# Mutating a nanobody at the strand edge of a PqqD family protein

The target is a PqqD family protein from Cyanophyceae, the cyanobacteria. The site is a small β-sheet with an exposed edge, flanked by a loop and a group of helices.

Target sequence: MLNSSHIKPQILPDHAVALVPHILMQDVADETALLNLQTEKYFSQNAIATEMLSVLTESDSIAAAYDLLLERYEVTPERLKQDLLSFIEQLLKAELIELQMRT

Starting nanobody (VHH) sequence: EVQLVESGGGVVQPGGSLRLSCAASGFTFDKSPNYWYRQAAGIERELIARIYGGDRIYYVDSVKGRFTISRDNSENTMYLQMNSLRAEDTGLYYCAKAEEGPFGLFGEFIWGQGTLVTVSS

Modelled complex:
């Protein structure tokens, strides 16, 4: 069960994750550089974070992304839940993603 | 206070060379990715090169083989050696660092003020 209690808006397992509009992304070797054209802020991601963001945005829900990541990595369910929620919180704070209700 | 100061820009003829410096204070270069970007008028900043760790260097194709990024940790300074300069290399050149964050997301970037490079005959 994902822990959704500590940010605004709340993060729920049935939410979908989408990049906000106007994100430019560029591969930089094994990393990704990101630019939010609206905020004019720049970021980068290492290889693991790049995959986590890709899985989040390509999955139907956070719960589906969690299940897929749990299959791919040697990690306990509790550790992955904690890390995934913290990562989503960081992405929201950076204004790189938005949460959507799954249809 | 974290600060980056670029220097070494100027006017140079096509085919010429310049060496840019980026002096850092308030942090050390070895803990996060560090970048050179440039900006021509009217567009967003363009990545040129990145250095991270001891030897993880990247160049965009348009400068590969002409530009060399390097770092001197004892002087806390990053460099960009620019050779075989072309008119399209004209622009404001910025150094930047990504603030190290958890979970492999680095940023928001911290920027210097920029140093102007003009390639013209």
């Amino acid at each position: 069960m994902l822990n959704s209690s500590h940010i605004k808006p709340q993060i729920l397992p049935d939410h979908a994750v989408a990049l906000v509009p106007h994100i430019l992304m560029q591969d930089v070797a094994d990393e990704t550089a990101l630019l939010n054209l609206q905020t004019e802020k720049y970021f980068s991601q290492n290889a693991i974070a790049t995959e986590m963001l890709s899985v989040l945005t390509e999955s139907d829900s956070i719960a589906a992304a969690y299940d897929l990541l749990l299959e791919r990595y040697e990690v306990t369910p509790e550790r992955l839940k904690q890390d995934l929620l913290s990562f989503i919180e960081q992405l929201l704070k950076a204004e790189l993603i938005e949460l959507q209700m799954r249809t | 206070e974290v600060q980056l100061v670029e220097s070494g820009g100027g006017v140079v003829q096509p085919g010429g060379s310049l060496r840019l410096s980026c002096a850092a204070s308030g942090f050390t270069f070895d803990k996060s990715p560090n970048y050179w970007y440039r900006q021509a008028a009217g567009i967003e900043r363009e990545l040129i090169a990145r250095i991270y760790g001891g030897d993880r260097i990247y160049y965009v194709d348009s400068v590969k083989g002409r530009f060399t990024i390097s770092r001197d940790n004892s002087e806390n300074t990053m460099y960009l050696q620019m050779n075989s300069l072309r008119a399209e290399d004209t622009g404001l050149y910025y150094c930047a660092k990504a603030e190290e964050g958890p979970f492999g997301l680095f940023g928001e970037f911290i920027w210097g003020q920029g140093t102007l490079v003009t390639v013209s005959s």

All structures and binding outcomes here are predictions, with no measured affinities behind them. Residues are numbered sequentially along each chain, not by an antibody scheme.

## CDR3 along the strand, CDR2 beside the loop

Round 1 makes four CDR3 mutations: P102L, L105N, F106Y and E108K. The binder's Pro102 and Leu105 touch target Gln90, its Phe106 pairs backbone to backbone with target Ser44, and its Glu108 forms a salt bridge with target Lys41. Predicted affinity is far lower. No reliable complex emerges, and although repulsion between the two lysines is plausible, no single mutation can be blamed.

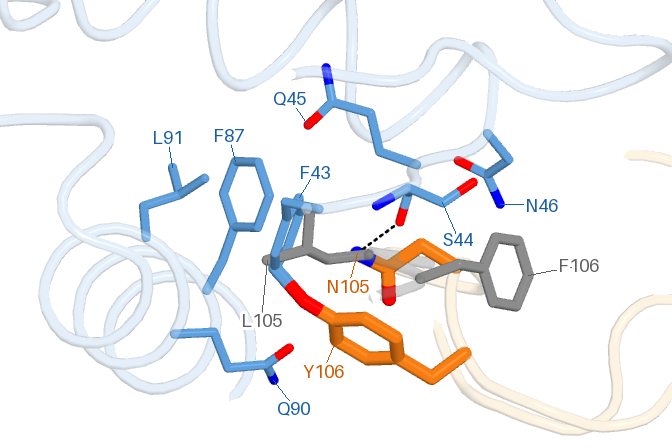
L105N and F106Y near target Phe43, Ser44, Gln45 and Gln90, with old side chains gray, new ones orange and target residues blue. Each close-up shows one of several predicted models, with close polar atoms joined by dashes; the description keeps to bonds found in a majority of the models.

Round 2 tries Y58W in CDR2, where the tyrosine rests against target Val28 and Ala29. Predicted binding is essentially unchanged. Tryptophan meets the same two residues, so the larger ring seems to find nothing extra.

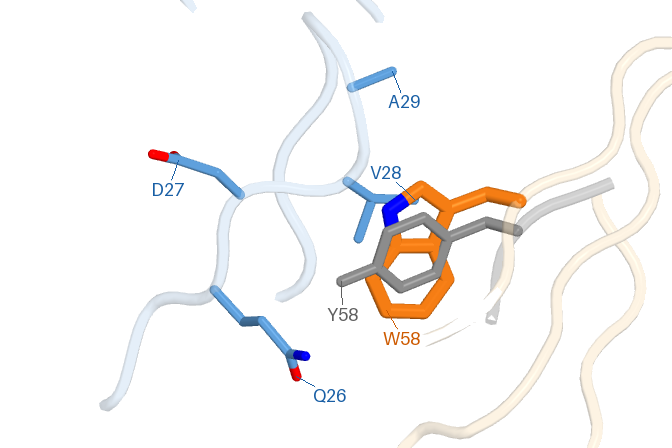
Y58W beside target Gln26, Asp27, Val28 and Ala29.

Round 3 combines R50V with F106Y. The binder's Arg50 touches target Val28 and forms a salt bridge with target Glu31, while its Phe106 lies along target Ser44. The variant ranks about the same. The tyrosine keeps the backbone bond, and the valine only grazes target Val28, suggesting that this salt bridge is dispensable.

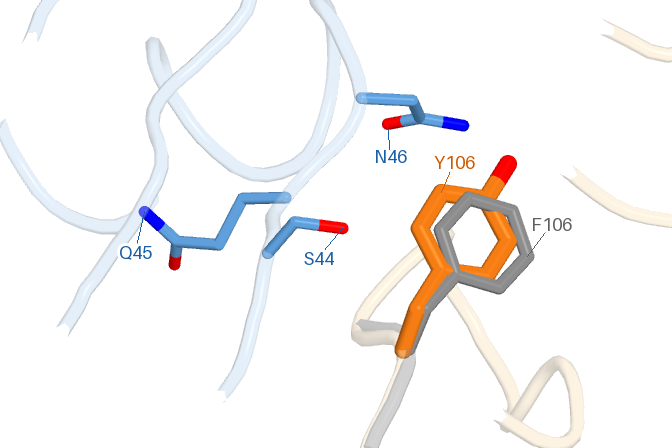
F106Y beside target Ser44, Gln45 and Asn46.

Round 4 brings Y35S, R50M, Y58W and F109L. Besides the two CDR2 contacts, these alter binder Tyr35, which hydrogen-bonds to target Ser44, and binder Phe109, which pairs with the backbone of target Tyr42. The set is predicted to weaken binding greatly, and its placement is uncertain. Y58W was neutral alone, so suspicion falls on the other mutations or the combination.

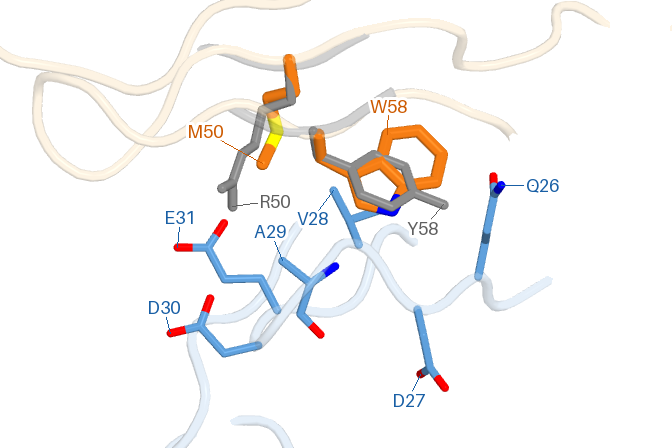
R50M and Y58W, laid onto the earlier design's pose, near target Gln26 through Glu31.

In round 5, Y35I replaces the CDR1 side chain bonded to target Ser44, and G104E replaces a glycine whose backbone pairs with target Asn46. Predicted binding is reduced. The complex is too uncertain to read, but either the missing hydroxyl or a less flexible CDR3 could contribute.

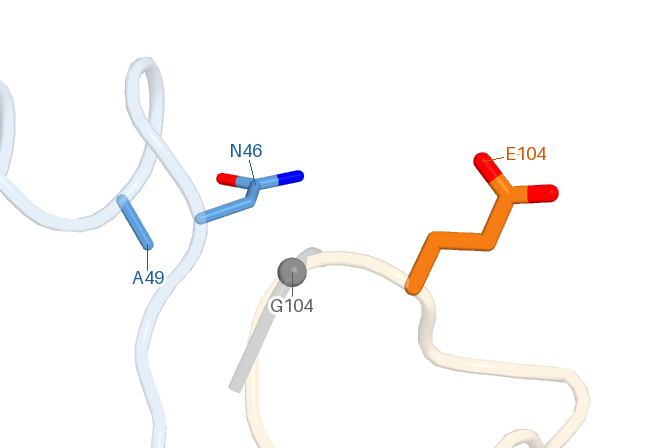
G104E near target Asn46 and Ala49.

Round 6 makes G107K, at a glycine that only brushes target Tyr42 and Phe43. It is expected neither to help nor to hurt. The lysine also makes little contact, while its neighbours rearrange: binder Phe106 reaches target Phe43 and Gln45, and binder Gly104 loses its backbone pairing. Such gains and losses may cancel.

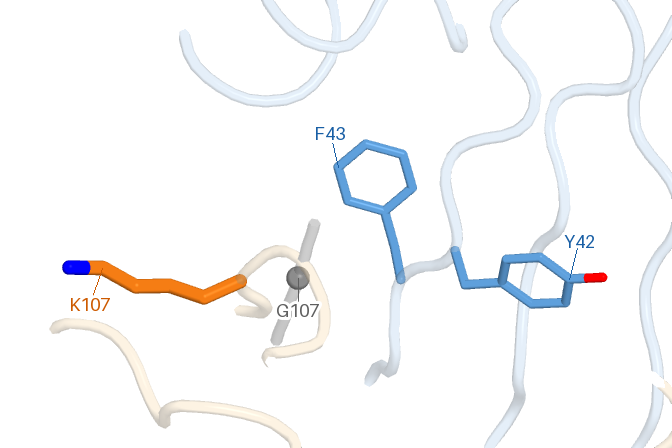
G107K beside target Tyr42 and Phe43.

Round 7 introduces R50Y, A98Y, F106L and F109M. They replace the arginine paired with target Glu31, an alanine just reaching target Ser44, and both phenylalanines along the target strand. This design ranks far worse. Without a dependable model of the complex, contacts cannot explain why.

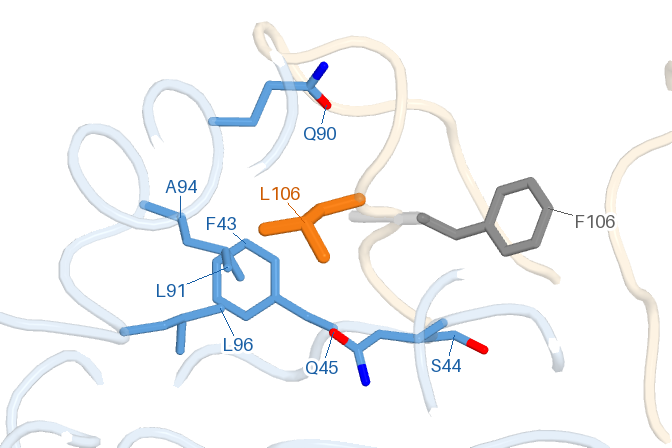
F106L among target Phe43, Gln45, Gln90, Leu91 and Leu96.

Round 8 tests E108Y alone, at the glutamate that touches target Phe43 and pairs with target Lys41. The mutation is expected to hurt, and the binder can no longer be placed with confidence. Losing a negative charge beside the lysine is a likely cause, consistent with round 1, which also removed it.

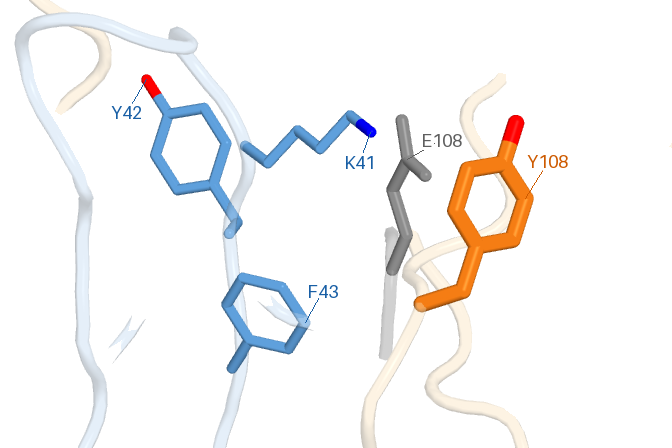
E108Y beside target Lys41, Tyr42 and Phe43.

Round 9 pairs Y58V, at the ring covering target Val28 and Ala29, with G107W, at the glycine skimming the strand. Predicted affinity is lower, with no trustworthy geometry. Valine may cover too little, or tryptophan may be too bulky where a flexible lysine was tolerated.

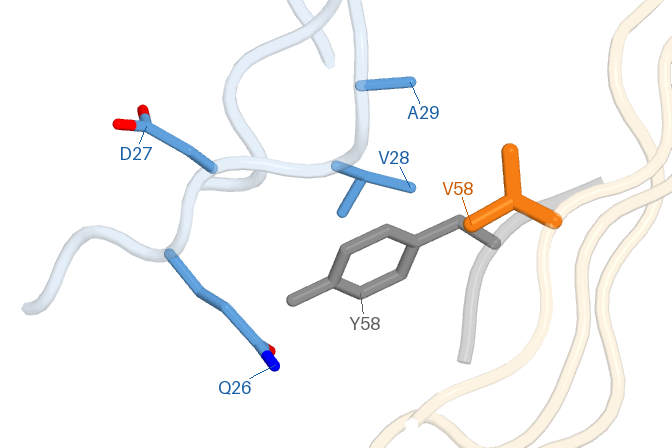
Y58V beside target Gln26, Asp27, Val28 and Ala29.

Round 10 makes R50L and F106L, replacing the partners of target Glu31 and Ser44, respectively. The ranking hardly moves, and the starting nanobody remains the best design so far. Binder Leu50 touches target Val28 but cannot form a salt bridge, while binder Leu106 enters a largely hydrophobic pocket of target Phe43, Gln90, Leu91 and Leu96. That burial may offset the lost polar contacts.

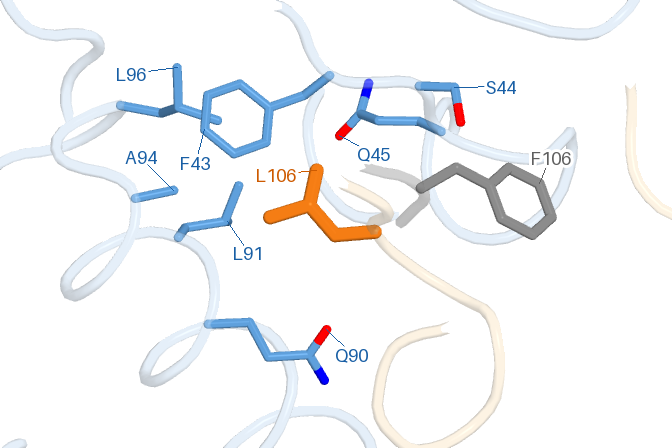
F106L with target Phe43, Gln90, Leu91, Ala94 and Leu96.

## The strand edge and its neighbouring pocket

Round 11 makes F109I. The phenylalanine lies across target Tyr42, Phe43 and Ser44, sharing a backbone hydrogen bond with the first. The mutation is predicted to strengthen binding and is carried forward. Isoleucine keeps that bond and still touches both aromatic residues. Its β-branched side chain favors an extended backbone, which may suit strand pairing.

In this design, CDR3 also sits in a different register. Binder Gly107 now pairs with target Ser44 and binder Leu105 with target Asn46, while binder Phe106 occupies the pocket between strand and helix.

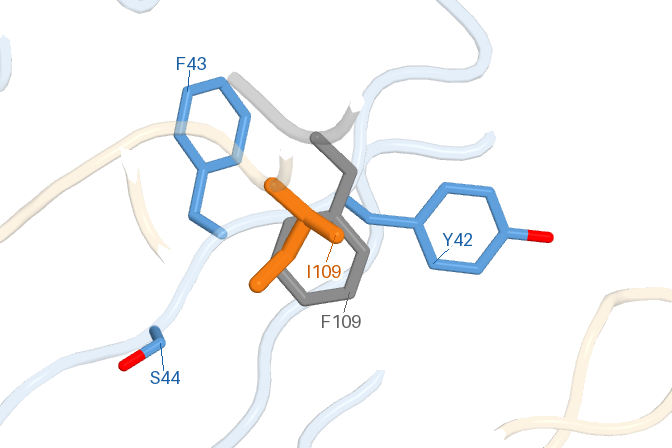
F109I against target Tyr42, Phe43 and Ser44.

Round 12 adds Y35K, F103Y, F106Y and G107A. Beforehand, binder Tyr35 hydrogen-bonds to target Glu31 and Ser44, binder Phe103 touches target Ser86, and binder Phe106 and Gly107 hold the pocket and strand. Predicted binding is sharply reduced, leaving no credible arrangement. A hydroxyl in the hydrophobic pocket could be costly, even though F106Y was tolerated outside it in round 3, but the other mutations may matter as much.

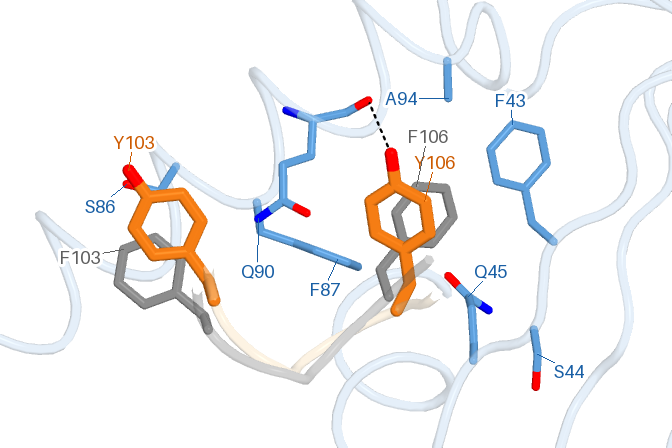
F106Y and F103Y near target Phe43, Ser86, Phe87 and Gln90.

Round 13, Y58F, removes a hydroxyl that has bonded to the backbone of target Asp27 since round 11. Predicted affinity stays about level, and the mutation is not kept. Phenylalanine still covers target Val28 and Ala29, so the ring appears sufficient without the hydrogen bond.

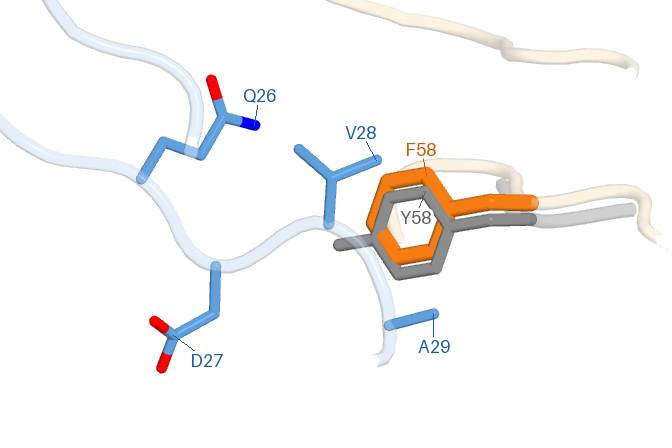
Y58F beside target Gln26, Asp27, Val28 and Ala29.

## The CDR3 tip and the helices

Round 14 combines Y58F, A98F, E100P and L105D. Along with the CDR2 tyrosine, it changes binder Ala98, in faint contact with target Ser44; binder Glu100, which has no consistent partner; and binder Leu105, whose side chain touches target Ile48. The variant ranks better and becomes the best design so far.

Binder Phe98 now rests on target Ser44, binder Asp105 adds a hydrogen bond to target Asn46, and the proline has no steady contact. Nearby, binder Phe103 gains target Ala49, Met52 and Asp83. Because Y58F was neutral alone, the gain probably comes from CDR3, through fuller packing, the added bond or a stiffer loop.

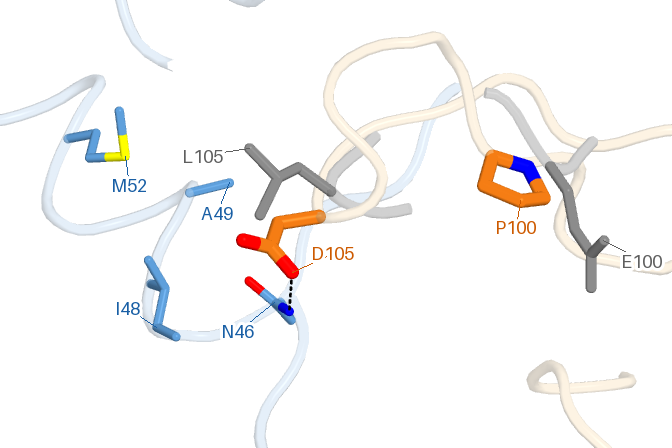
L105D and E100P, with target Asn46, Ile48, Ala49 and Met52.

Round 15 makes P33K, at a CDR1 proline touching target Glu31, and D105Y, at the aspartate bonded to target Asn46. Predicted affinity is higher, and both mutations are kept. The lysine forms a salt bridge with target Glu31, while the tyrosine preserves the backbone pairing and lies against target Asn46 and Ile48. Charge matching, broader packing or both could account for the gain.

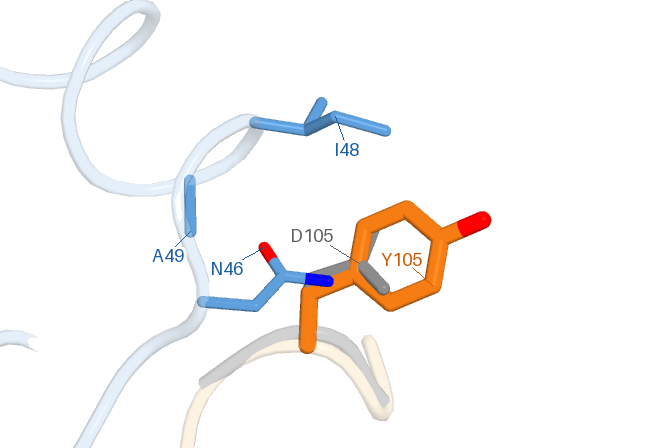
D105Y beside target Asn46, Ile48 and Ala49.

## CDR3 between helix and strand

Round 16 replaces two glycines through G101I and G107R. The first lightly contacts target Gln90, and the second pairs with target Ser44. Together they are expected to hurt badly, and the modelled complex is unreliable. Lysine was tolerated at binder position 107 in round 6, so the newer register may leave less room there, or isoleucine may distort the loop.

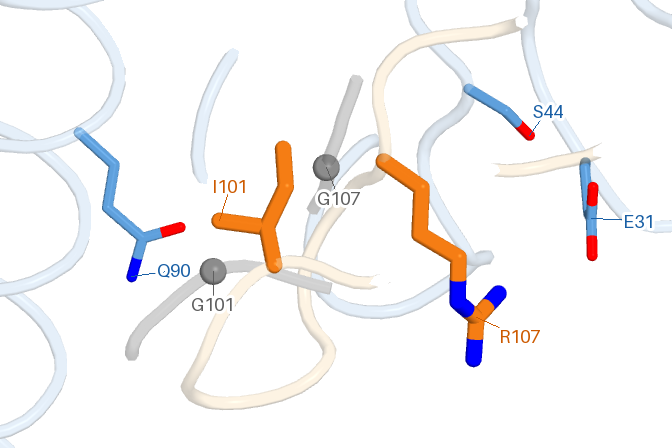
G107R and G101I, with target Glu31, Ser44 and Gln90.

Round 17 makes F106S, at the ring enclosed by target Phe43, Gln45, Phe87, Gln90, Leu91, Ala94 and Leu96. Predicted affinity is much lower. The serine hydrogen-bonds to target Gln90 but does not reach target Leu91, Ala94 or Leu96, and binder Phe103 loses its backbone bonds to the helix. New polar bonds apparently cannot replace a filled hydrophobic pocket.

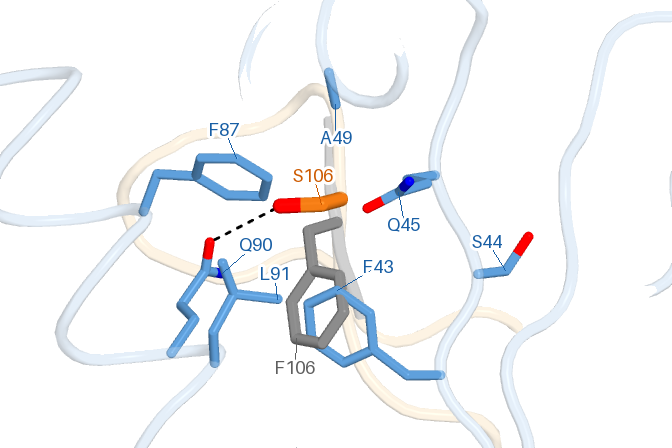
F106S among target Phe43, Gln45, Phe87, Gln90 and Leu91.

Round 18 tries I109P, at the isoleucine that pairs with target Tyr42 and lies along the strand. The variant ranks far worse and has no well-defined placement. Proline lacks an amide hydrogen and constrains the backbone, so it probably breaks the pairing that phenylalanine and isoleucine both support.

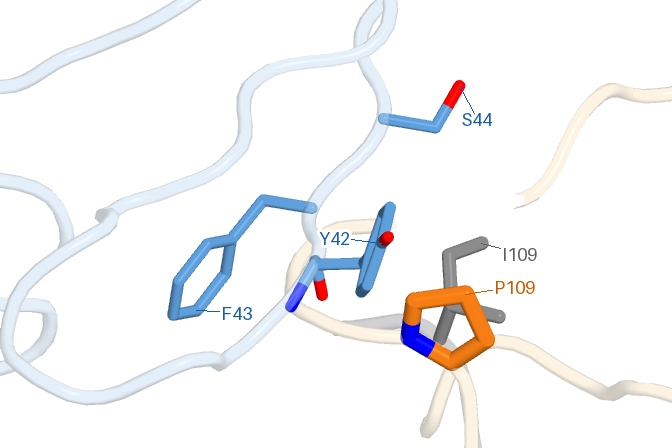
I109P, laid onto the earlier design's pose, beside target Tyr42, Phe43 and Ser44.

## The whole interface

The best design overall comes from round 15. It carries P33K, Y58F, A98F, E100P, L105Y and F109I, ranks far better than the start, and has a confidently predicted interface.

Final sequence: EVQLVESGGGVVQPGGSLRLSCAASGFTFDKSKNYWYRQAAGIERELIARIYGGDRIFYVDSVKGRFTISRDNSENTMYLQMNSLRAEDTGLYYCAKFEPGPFGYFGEIIWGQGTLVTVSS

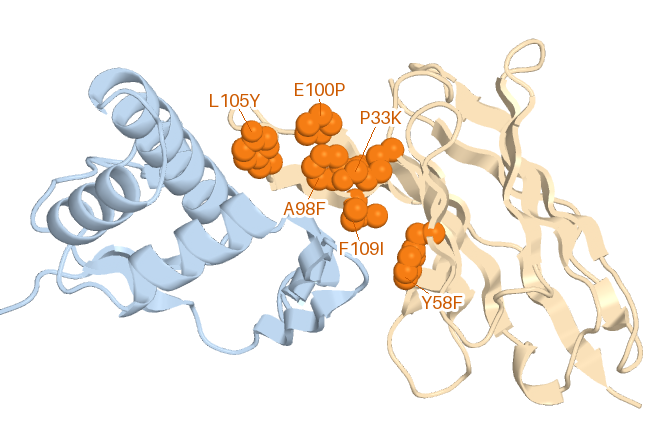
The final complex, with the target pale blue, the binder pale orange and side chains that differ from the start as orange spheres.

The predictions favor a CDR3 that extends the target's sheet, with binder positions 105, 107 and 109 pairing with the backbones of target Asn46, Ser44 and Tyr42. On the binder, isoleucine is preferred to phenylalanine at 109, and a large hydrophobic side chain at 106 fills the pocket. Aromatic residues at binder positions 98, 103 and 105 supply surrounding contacts, though their separate contributions are untested.

At the margins, any of the three aromatic rings tried at binder position 58 covers target Val28 and Ala29. Binder Lys33 and Arg50 complement target Glu31, although the arginine seems replaceable. Glutamate is favored over tyrosine at binder position 108, even though its salt bridge is absent from the final model.

The clearest things to avoid in the binder are a small polar residue at 106 and proline at 109. Replacing the CDR3 glycines also calls for caution, although the predicted losses there all come from combined mutations.